# Editing an antibody against chorismate mutase

A lysine juts from a helix of chorismate mutase from Peptoniphilus coxii, amid a patch of charged and hydrophobic side chains. This patch was the target of an antibody Fv, whose edits were each compared with the best design so far. All structures and outcomes here were computed by a model, and real binding may differ.

Target sequence: MERLRMEIDAIDDDVIRLLEKRFALSRAIGEEKKKEKREVKDGKRETFILEKIEKLAPEYNGEIALLYARLFELSRGLQA

Starting design: VH: EVQLVESGGGLVQPGGSLRLSCAASGFTSVFFLIHWVRQAPGKGLEWVGWILDIAGTTDYADSVKGRFTISADTSKNTAYLQMNSLRAEDTAVYYCARYREKKFYWGQGTLVTVSS VL: DIQMTQSPSSLSASVGDRVTITCRASQDIYDYFAWYQQKPGKAPKLLIYSADTLHSGVPSRFSGSGSGTDFTLTISSLQPEDFATYYCQQDYRDPLTFGQGTKVEIK

In silico complex, binder last:
Amino acid sequence: MERLRMEIDAIDDDVIRLLEKRFALSRAIGEEKKKEKREVKDGKRETFILEKIEKLAPEYNGEIALLYARLFELSRGLQA
Amino acid sequence: EVQLVESGGGLVQPGGSLRLSCAASGFTSVFFLIHWVRQAPGKGLEWVGWILDIAGTTDYADSVKGRFTISADTSKNTAYLQMNSLRAEDTAVYYCARYREKKFYWGQGTLVTVSS
Amino acid sequence: DIQMTQSPSSLSASVGDRVTITCRASQDIYDYFAWYQQKPGKAPKLLIYSADTLHSGVPSRFSGSGSGTDFTLTISSLQPEDFATYYCQQDYRDPLTFGQGTKVEIK
């Protein structure tokens, strides 16, 4: 039990740092879209990522897809 | 094998409403990106809009904004096109098309005729 | 909006002829481009996606080329079943847009 929790804690440290980097990039992408007057919505880009999840994480595809749907919503909020 | 079946087309008077369905089968994915595309008799293809169901996002052609609404029921693998304030120029065969792996998979279409 | 201009609007050719249809995009769309075949009363049938990739089950006499703004569909040896209207499509940006069509008639 304790060993498994320590392993999750280490993974969560990495996940949190990667999410921070990802949101920073999402904000930067939003600034580029404003310069080009592009729509924030990008259904094909989001579909590409969802398809990648199916290939990389087939066992937890459903869970990760739902997580990414929320991540997309938050990312679009940063880009607006 | 992915299959898309449109239904709900018919004859409707100008100003009327109609709801189309696009039932998808043959895949196990937890999401879909569905486009609606229409073709007036003897004319080319015109994009209407799309929905990505898991993200809850949609977009529409300017010609239908405010009159048409795309929705989805992920549990039924079905997208819907609600058409309100119909005009004669909305007369067309309406296709749904699923975007997957850089390709569009098309249904067979359903005819909507707007005439008095 | 990205305009797709097909050429020619129609053509007549004999069985066995090499047929070329072109499509020009009003801006760079890279390879976000597809060719479709449509027969009367039927839905569009995908021929080529990603500009040059032949869709499964499509005869090898069909080929696509190009990137950026200029794209070509080639039928190397026209067959009687190739009588149809052909459409190009960009899917780089909304609204998705299609060429006006090229009707191919067999002499």

Numbering is sequential along each chain. Antibody residues are marked heavy or light, and unmarked residues belong to the target.

## Step 1: heavy R100H

Heavy R100, in CDR-H3, lay against the target's E51 and formed salt bridges with E51 and E54. With histidine there, the design ranked worse. The new ring touched E51 and hydrogen-bonded to it, but both salt bridges were gone. A short, mostly neutral side chain was probably a poor substitute for arginine between two carboxylates.

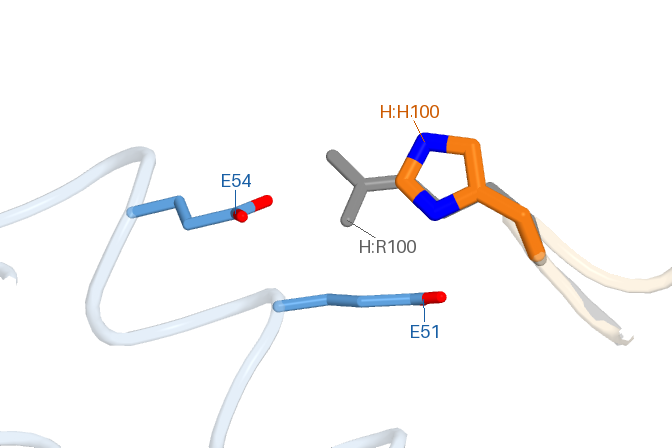
Heavy R100H beside E51 and E54, with the old side chain gray, the new one orange and target residues blue. Dashes in these pictures mark polar contacts in a single prediction; the text goes by what most predictions agree on, which may be fewer bonds.

## Step 2: heavy F31H, L33Y, I54L and T58G

In CDR-H1, heavy F31 rested on L50, E51 and E54, and heavy L33 on K44. In CDR-H2, heavy I54 covered L50, A65, L66 and A69, while the backbone of heavy T58 hydrogen-bonded to K41.

The variant ranked far worse, and the model could not place it reliably. Disturbing both hydrophobic contacts around L50 may have hurt, but no single edit could be blamed.

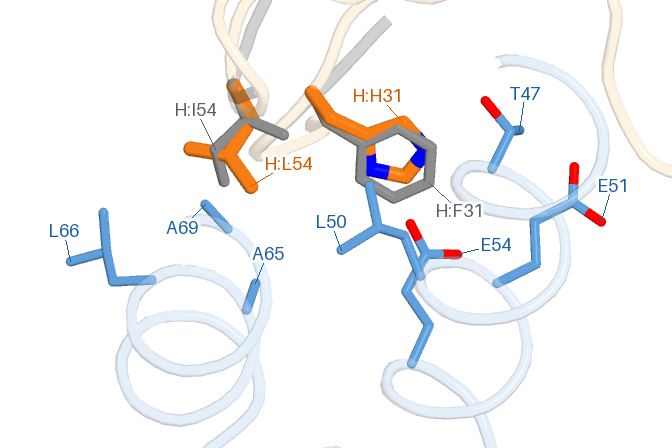
Heavy I54L and F31H near L50, E51, E54, A65, L66 and A69.

## Step 3: heavy F31K, L33H, I54L and E101Y

Heavy F31, L33 and I54 were edited again, along with heavy E101 in CDR-H3, whose backbone hydrogen-bonded to E51. The result ranked worse, with an uncertain binding position. Lysine might seem suited to the nearby glutamates, but it gave up the broad ring that had covered L50, one possible cost among several.

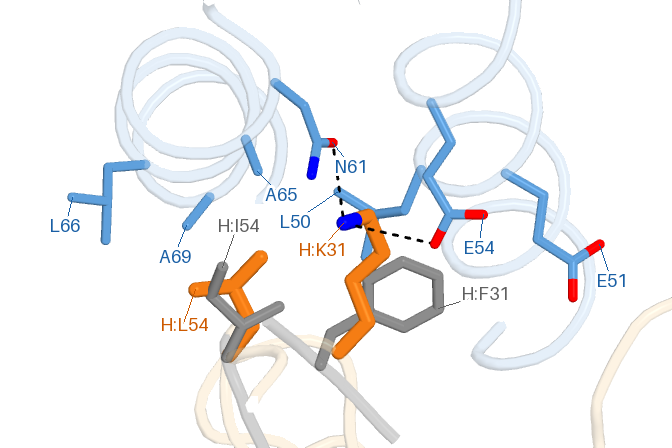
Heavy F31K and I54L near L50, E51, E54, A65, L66 and A69.

## Step 4: light L96D

Light L96, in CDR-L3, had no lasting contact with the target. Aspartate in its place ranked better, and the edit was kept.

Light D96 formed a salt bridge with K44, while light D91 lost its own bridge to that lysine but kept a backbone hydrogen bond. The charged tip of K44 had changed partners, probably to a better-placed one.

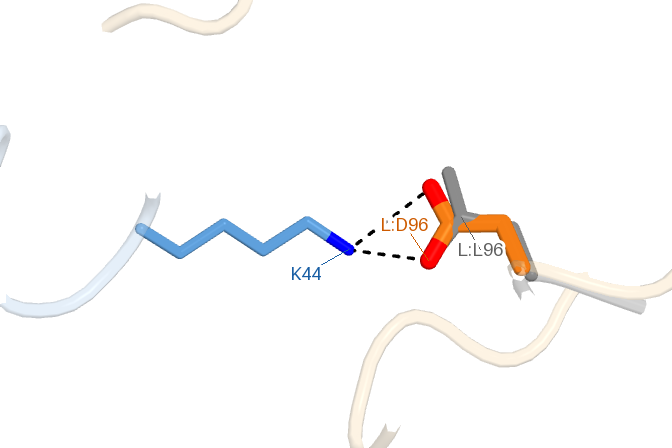
Light L96D beside K44.

## Step 5: heavy A55T with light D91S, Y92D and D96L

Heavy A55, in CDR-H2, only grazed E46, A69 and R76. In CDR-L3, light Y92 brushed R38, and light D91 and D96 both held K44. This combination ranked worse.

There were gains: heavy T55 settled against A69 and F72, and light D92 made a salt bridge and a backbone hydrogen bond with R38. However, light S91 and L96 hardly reached K44, and light R93 lost its salt bridge to E36. Removing both acids near K44 likely outweighed the new contacts.

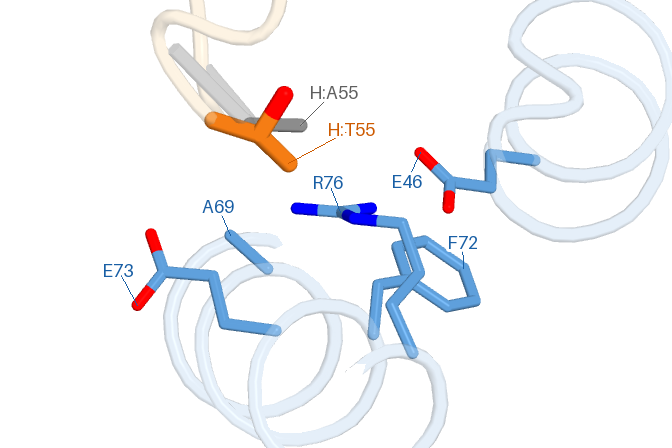
Heavy A55T near E46, A69, F72 and R76.

## Step 6: heavy L33V

Heavy L33 now lay against G43 and K44. Shortening it to valine made the design rank worse. Valine touched T47 instead, and the neighbors shifted: heavy T57 gained hydrogen bonds to E46 and R76, but heavy W50 left K41 and heavy I54 left L66. It seemed to surrender leucine's reach without offering T47 a polar partner.

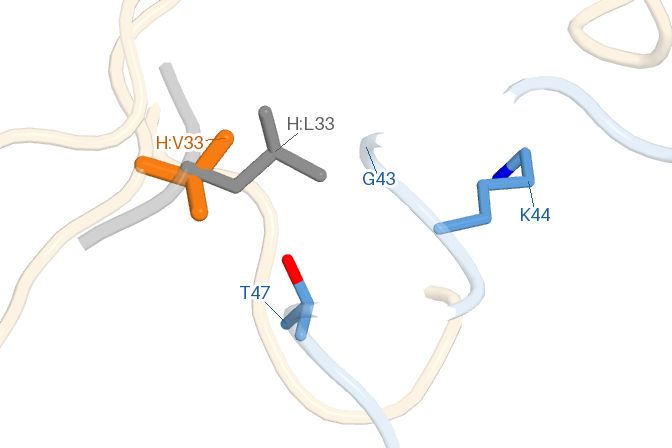
Heavy L33V near G43, K44 and T47.

## Step 7: heavy F104Y

Heavy F104, in CDR-H3, leaned on K44. Adding a hydroxyl left the ranking about the same, and the edit was not kept. Tyrosine hydrogen-bonded to K44, but that bond may only have repaid the cost of taking the hydroxyl out of water.

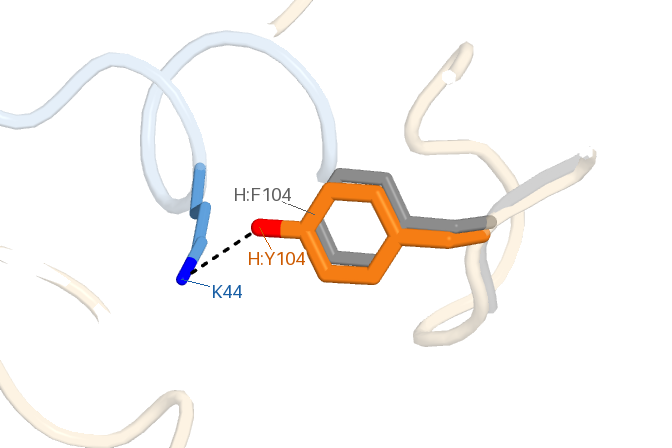
Heavy F104Y beside K44.

## Step 8: heavy S29V, L33R, L52N and F104Y

Heavy S29, in CDR-H1, hydrogen-bonded to E54, and heavy L52, in CDR-H2, touched E46 and L50. Heavy L33 lay on G43 and K44, with heavy F104 also against that lysine.

Together the edits ranked far worse, yielding no dependable complex. Valine could not keep serine's side-chain hydrogen bond, arginine brought positive charge toward K44, and asparagine put a polar group by L50. Any of these might have contributed.

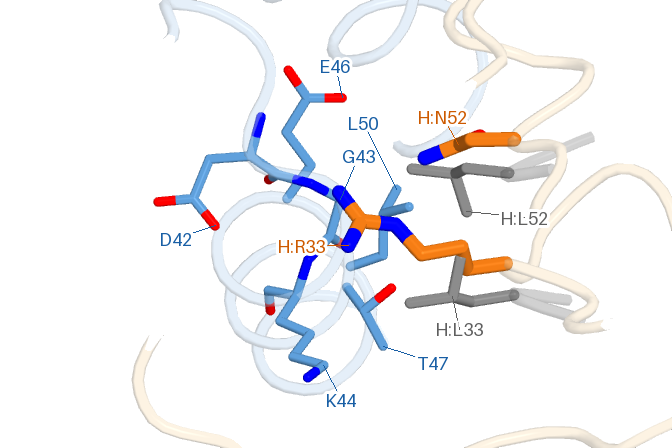
Heavy L33R and L52N near G43, K44, E46, T47 and L50, with the variant laid onto the earlier design's pose.

## Step 9: heavy L33N, A55T and F104Y with light Y32S

Heavy L33 and F104 still flanked K44, and heavy A55 skimmed E46, A69 and R76. Light Y32, in CDR-L1, made no consistent contact. This set ranked better, so all four edits were carried forward.

Heavy N33 hydrogen-bonded to T47, as valine had not. Heavy T55 rested on A69 and F72, heavy Y104 hydrogen-bonded to K44, and heavy T57 gained contact with K41 and a hydrogen bond to R76. Light S32 stayed clear of the target. A polar partner for T47 and fuller packing at A69 were plausible causes, though neither was tested alone.

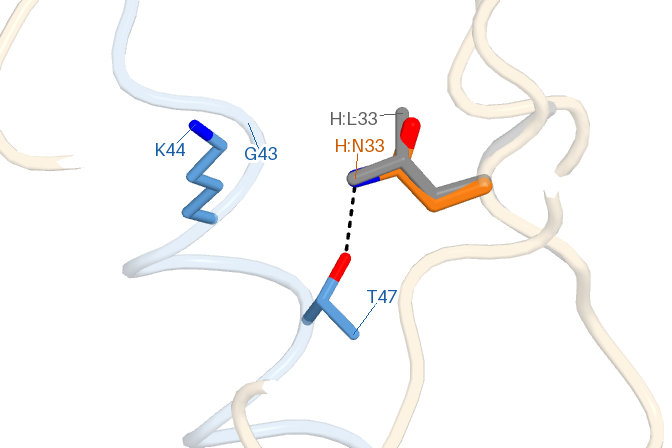
Heavy L33N near G43, K44 and T47.

## Step 10: heavy Y104F

Heavy Y104, hydrogen-bonded to K44, was returned to phenylalanine. The ranking barely moved, and tyrosine stayed. Phenylalanine lay against K44 without the bond, again suggesting that the hydroxyl mattered little and that the previous gain came from the other edits.

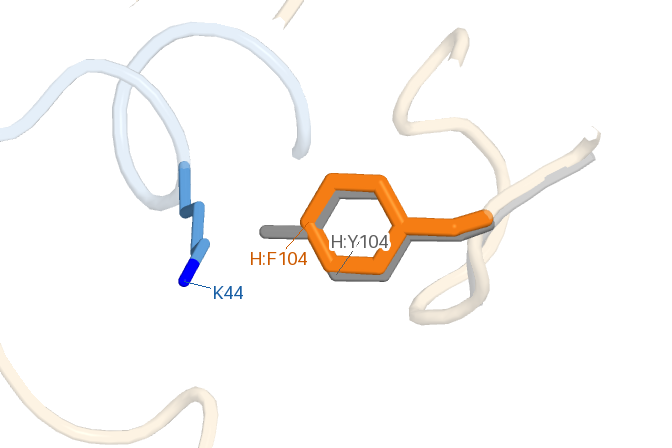
Heavy Y104F beside K44.

## Step 11: heavy L52F and D59K with light D91R and Y92D

Heavy L52 touched L50, and heavy D59, in CDR-H2, rested on K41 close to the like-charged E39. Light D91 and Y92 made backbone hydrogen bonds to K44 and R38, respectively.

The design ranked far worse, and its placement was unreliable. Arginine may have repelled K44, or phenylalanine crowded L50, but the edits could not be separated.

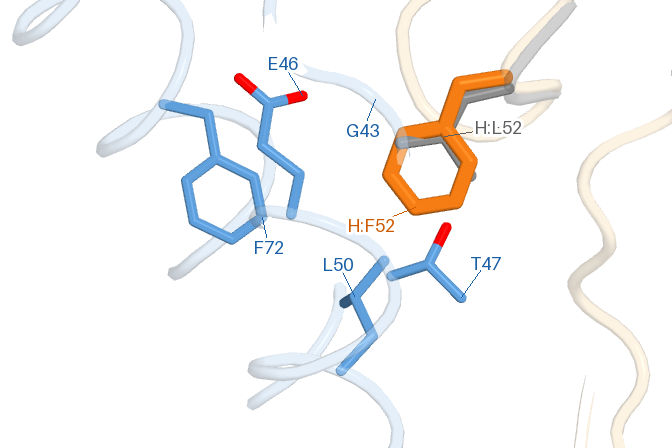
Heavy L52F near E46, T47, L50 and F72, with the variant laid onto the earlier design's pose.

## Step 12: heavy T55A, D59E and Y99R with light D91P

Heavy T55 covered A69 and F72, and heavy D59 sat by E39 and K41. Heavy Y99, in CDR-H3, lay across K44 and T47, while the backbone of light D91 bonded to K44.

These changes ranked far worse and left the model unsure of the complex. Replacing a ring beside K44 with a positive charge was one suspect, and proline's constraint on the CDR-L3 backbone was another.

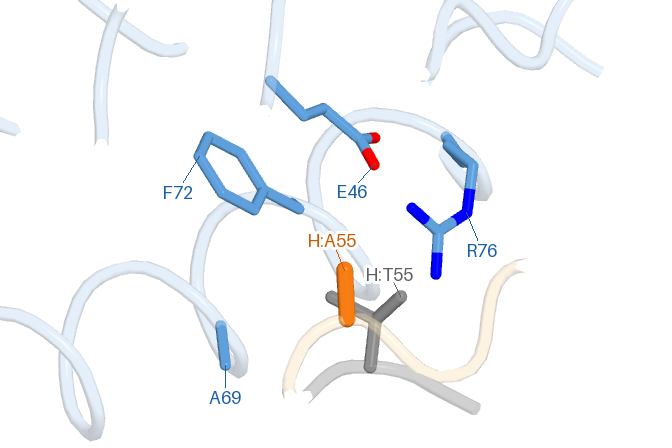
Heavy T55A near E46, A69, F72 and R76.

## Step 13: heavy T55V and Y99D with light R93D and D96Q

Heavy T55 and Y99 held those same contacts. Light R93, in CDR-L3, formed a salt bridge with E36 and pressed against the like-charged R38, and light D96 paired with K44.

Here too the variant ranked far worse, with no trustworthy pose. K44 had lost both a neighboring ring and its acidic partner, and an aspartate at heavy 99 apparently could not make up for the combined changes.

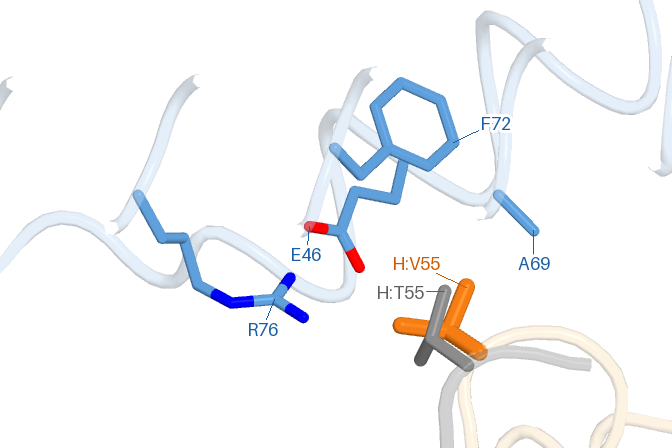
Heavy T55V near E46, A69, F72 and R76.

## Step 14: heavy H35S and L52F with light D91K and D96N

Heavy H35, in CDR-H1, scarcely met K44, and heavy L52 rested on L50. Light D91 and D96 gave K44 a backbone hydrogen bond and a salt bridge.

The outcome was a far worse ranking and no settled placement. Swapping two acids for a lysine and an amide probably made the pocket unwelcoming to K44, although the heavy edits could also have hurt.

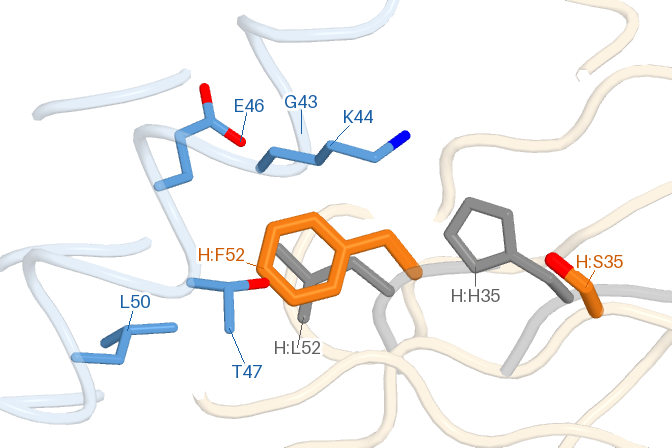
Heavy L52F and H35S near G43, K44, E46, T47 and L50.

## Step 15: heavy T57S and D59H with light H55F and Y92D

Heavy T57, in CDR-H2, touched K41 and hydrogen-bonded to R76, and heavy D59 lay on K41 near E39. Light H55, in CDR-L2, had no regular contact, while the backbone of light Y92 bonded to R38. The variant ranked better and became the best design so far.

Heavy H59 lay against E39, ending the pairing of like charges. Light D92 kept the backbone bond and added a salt bridge to R38, this time with the acids around K44 intact. Heavy S57 only brushed K41 and R76, light R93 lost its bridge to E36, and light F55 remained out of contact. Better charge matching at R38 and E39 was the likeliest explanation, though no edit was isolated.

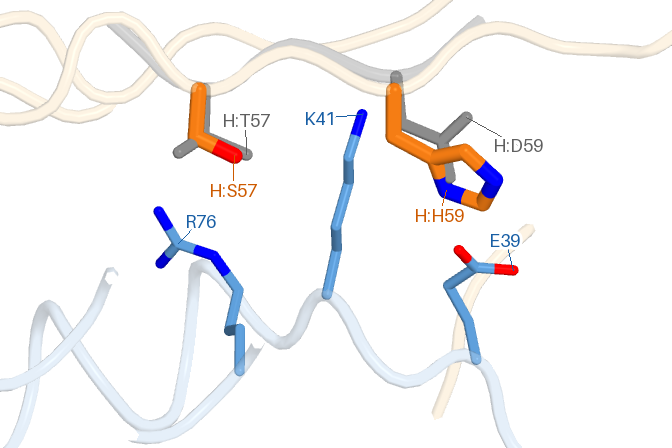
Heavy T57S and D59H near E39, K41 and R76.

## The best design overall

The design from step 15 ranked far better than the start, with a confidently predicted interface. It carried heavy L33N, A55T, T57S, D59H and F104Y, and light Y32S, H55F, Y92D and L96D.

Final design: VH: EVQLVESGGGLVQPGGSLRLSCAASGFTSVFFNIHWVRQAPGKGLEWVGWILDITGSTHYADSVKGRFTISADTSKNTAYLQMNSLRAEDTAVYYCARYREKKYYWGQGTLVTVSS VL: DIQMTQSPSSLSASVGDRVTITCRASQDIYDSFAWYQQKPGKAPKLLIYSADTLFSGVPSRFSGSGSGTDFTLTISSLQPEDFATYYCQQDDRDPDTFGQGTKVEIK

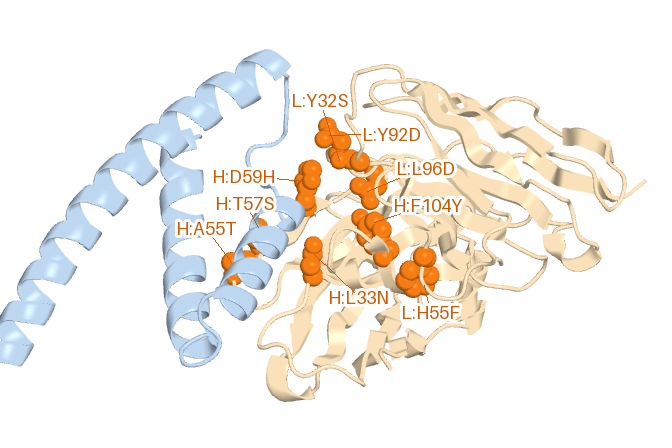
The final complex, with the target pale blue, the antibody pale orange and side chains that differ from the start as orange spheres.

## What this target wants

The predictions favored a pocket built around the target's K44: aspartate at light 96, a backbone hydrogen bond from light D91, and aromatic rings at heavy 99 and 104, where phenylalanine and tyrosine served about equally. They also favored arginine at heavy 100, pairing with E51 and E54. Light D96 and heavy R100 had the clearest support from single edits.

Evidence elsewhere came from grouped edits. The better-ranked designs kept hydrophobic heavy F31, L52 and I54 over L50, A65, L66 and A69. They added a small polar heavy N33 for T47, heavy T55 against A69, an acidic light D92 for R38, and a largely neutral heavy H59 beside E39.

The predictions disfavored stripping acids from around K44, bringing positive charge near it, and shortening heavy 33 to valine. Combinations that disturbed the hydrophobic cover of L50 also consistently ranked worse.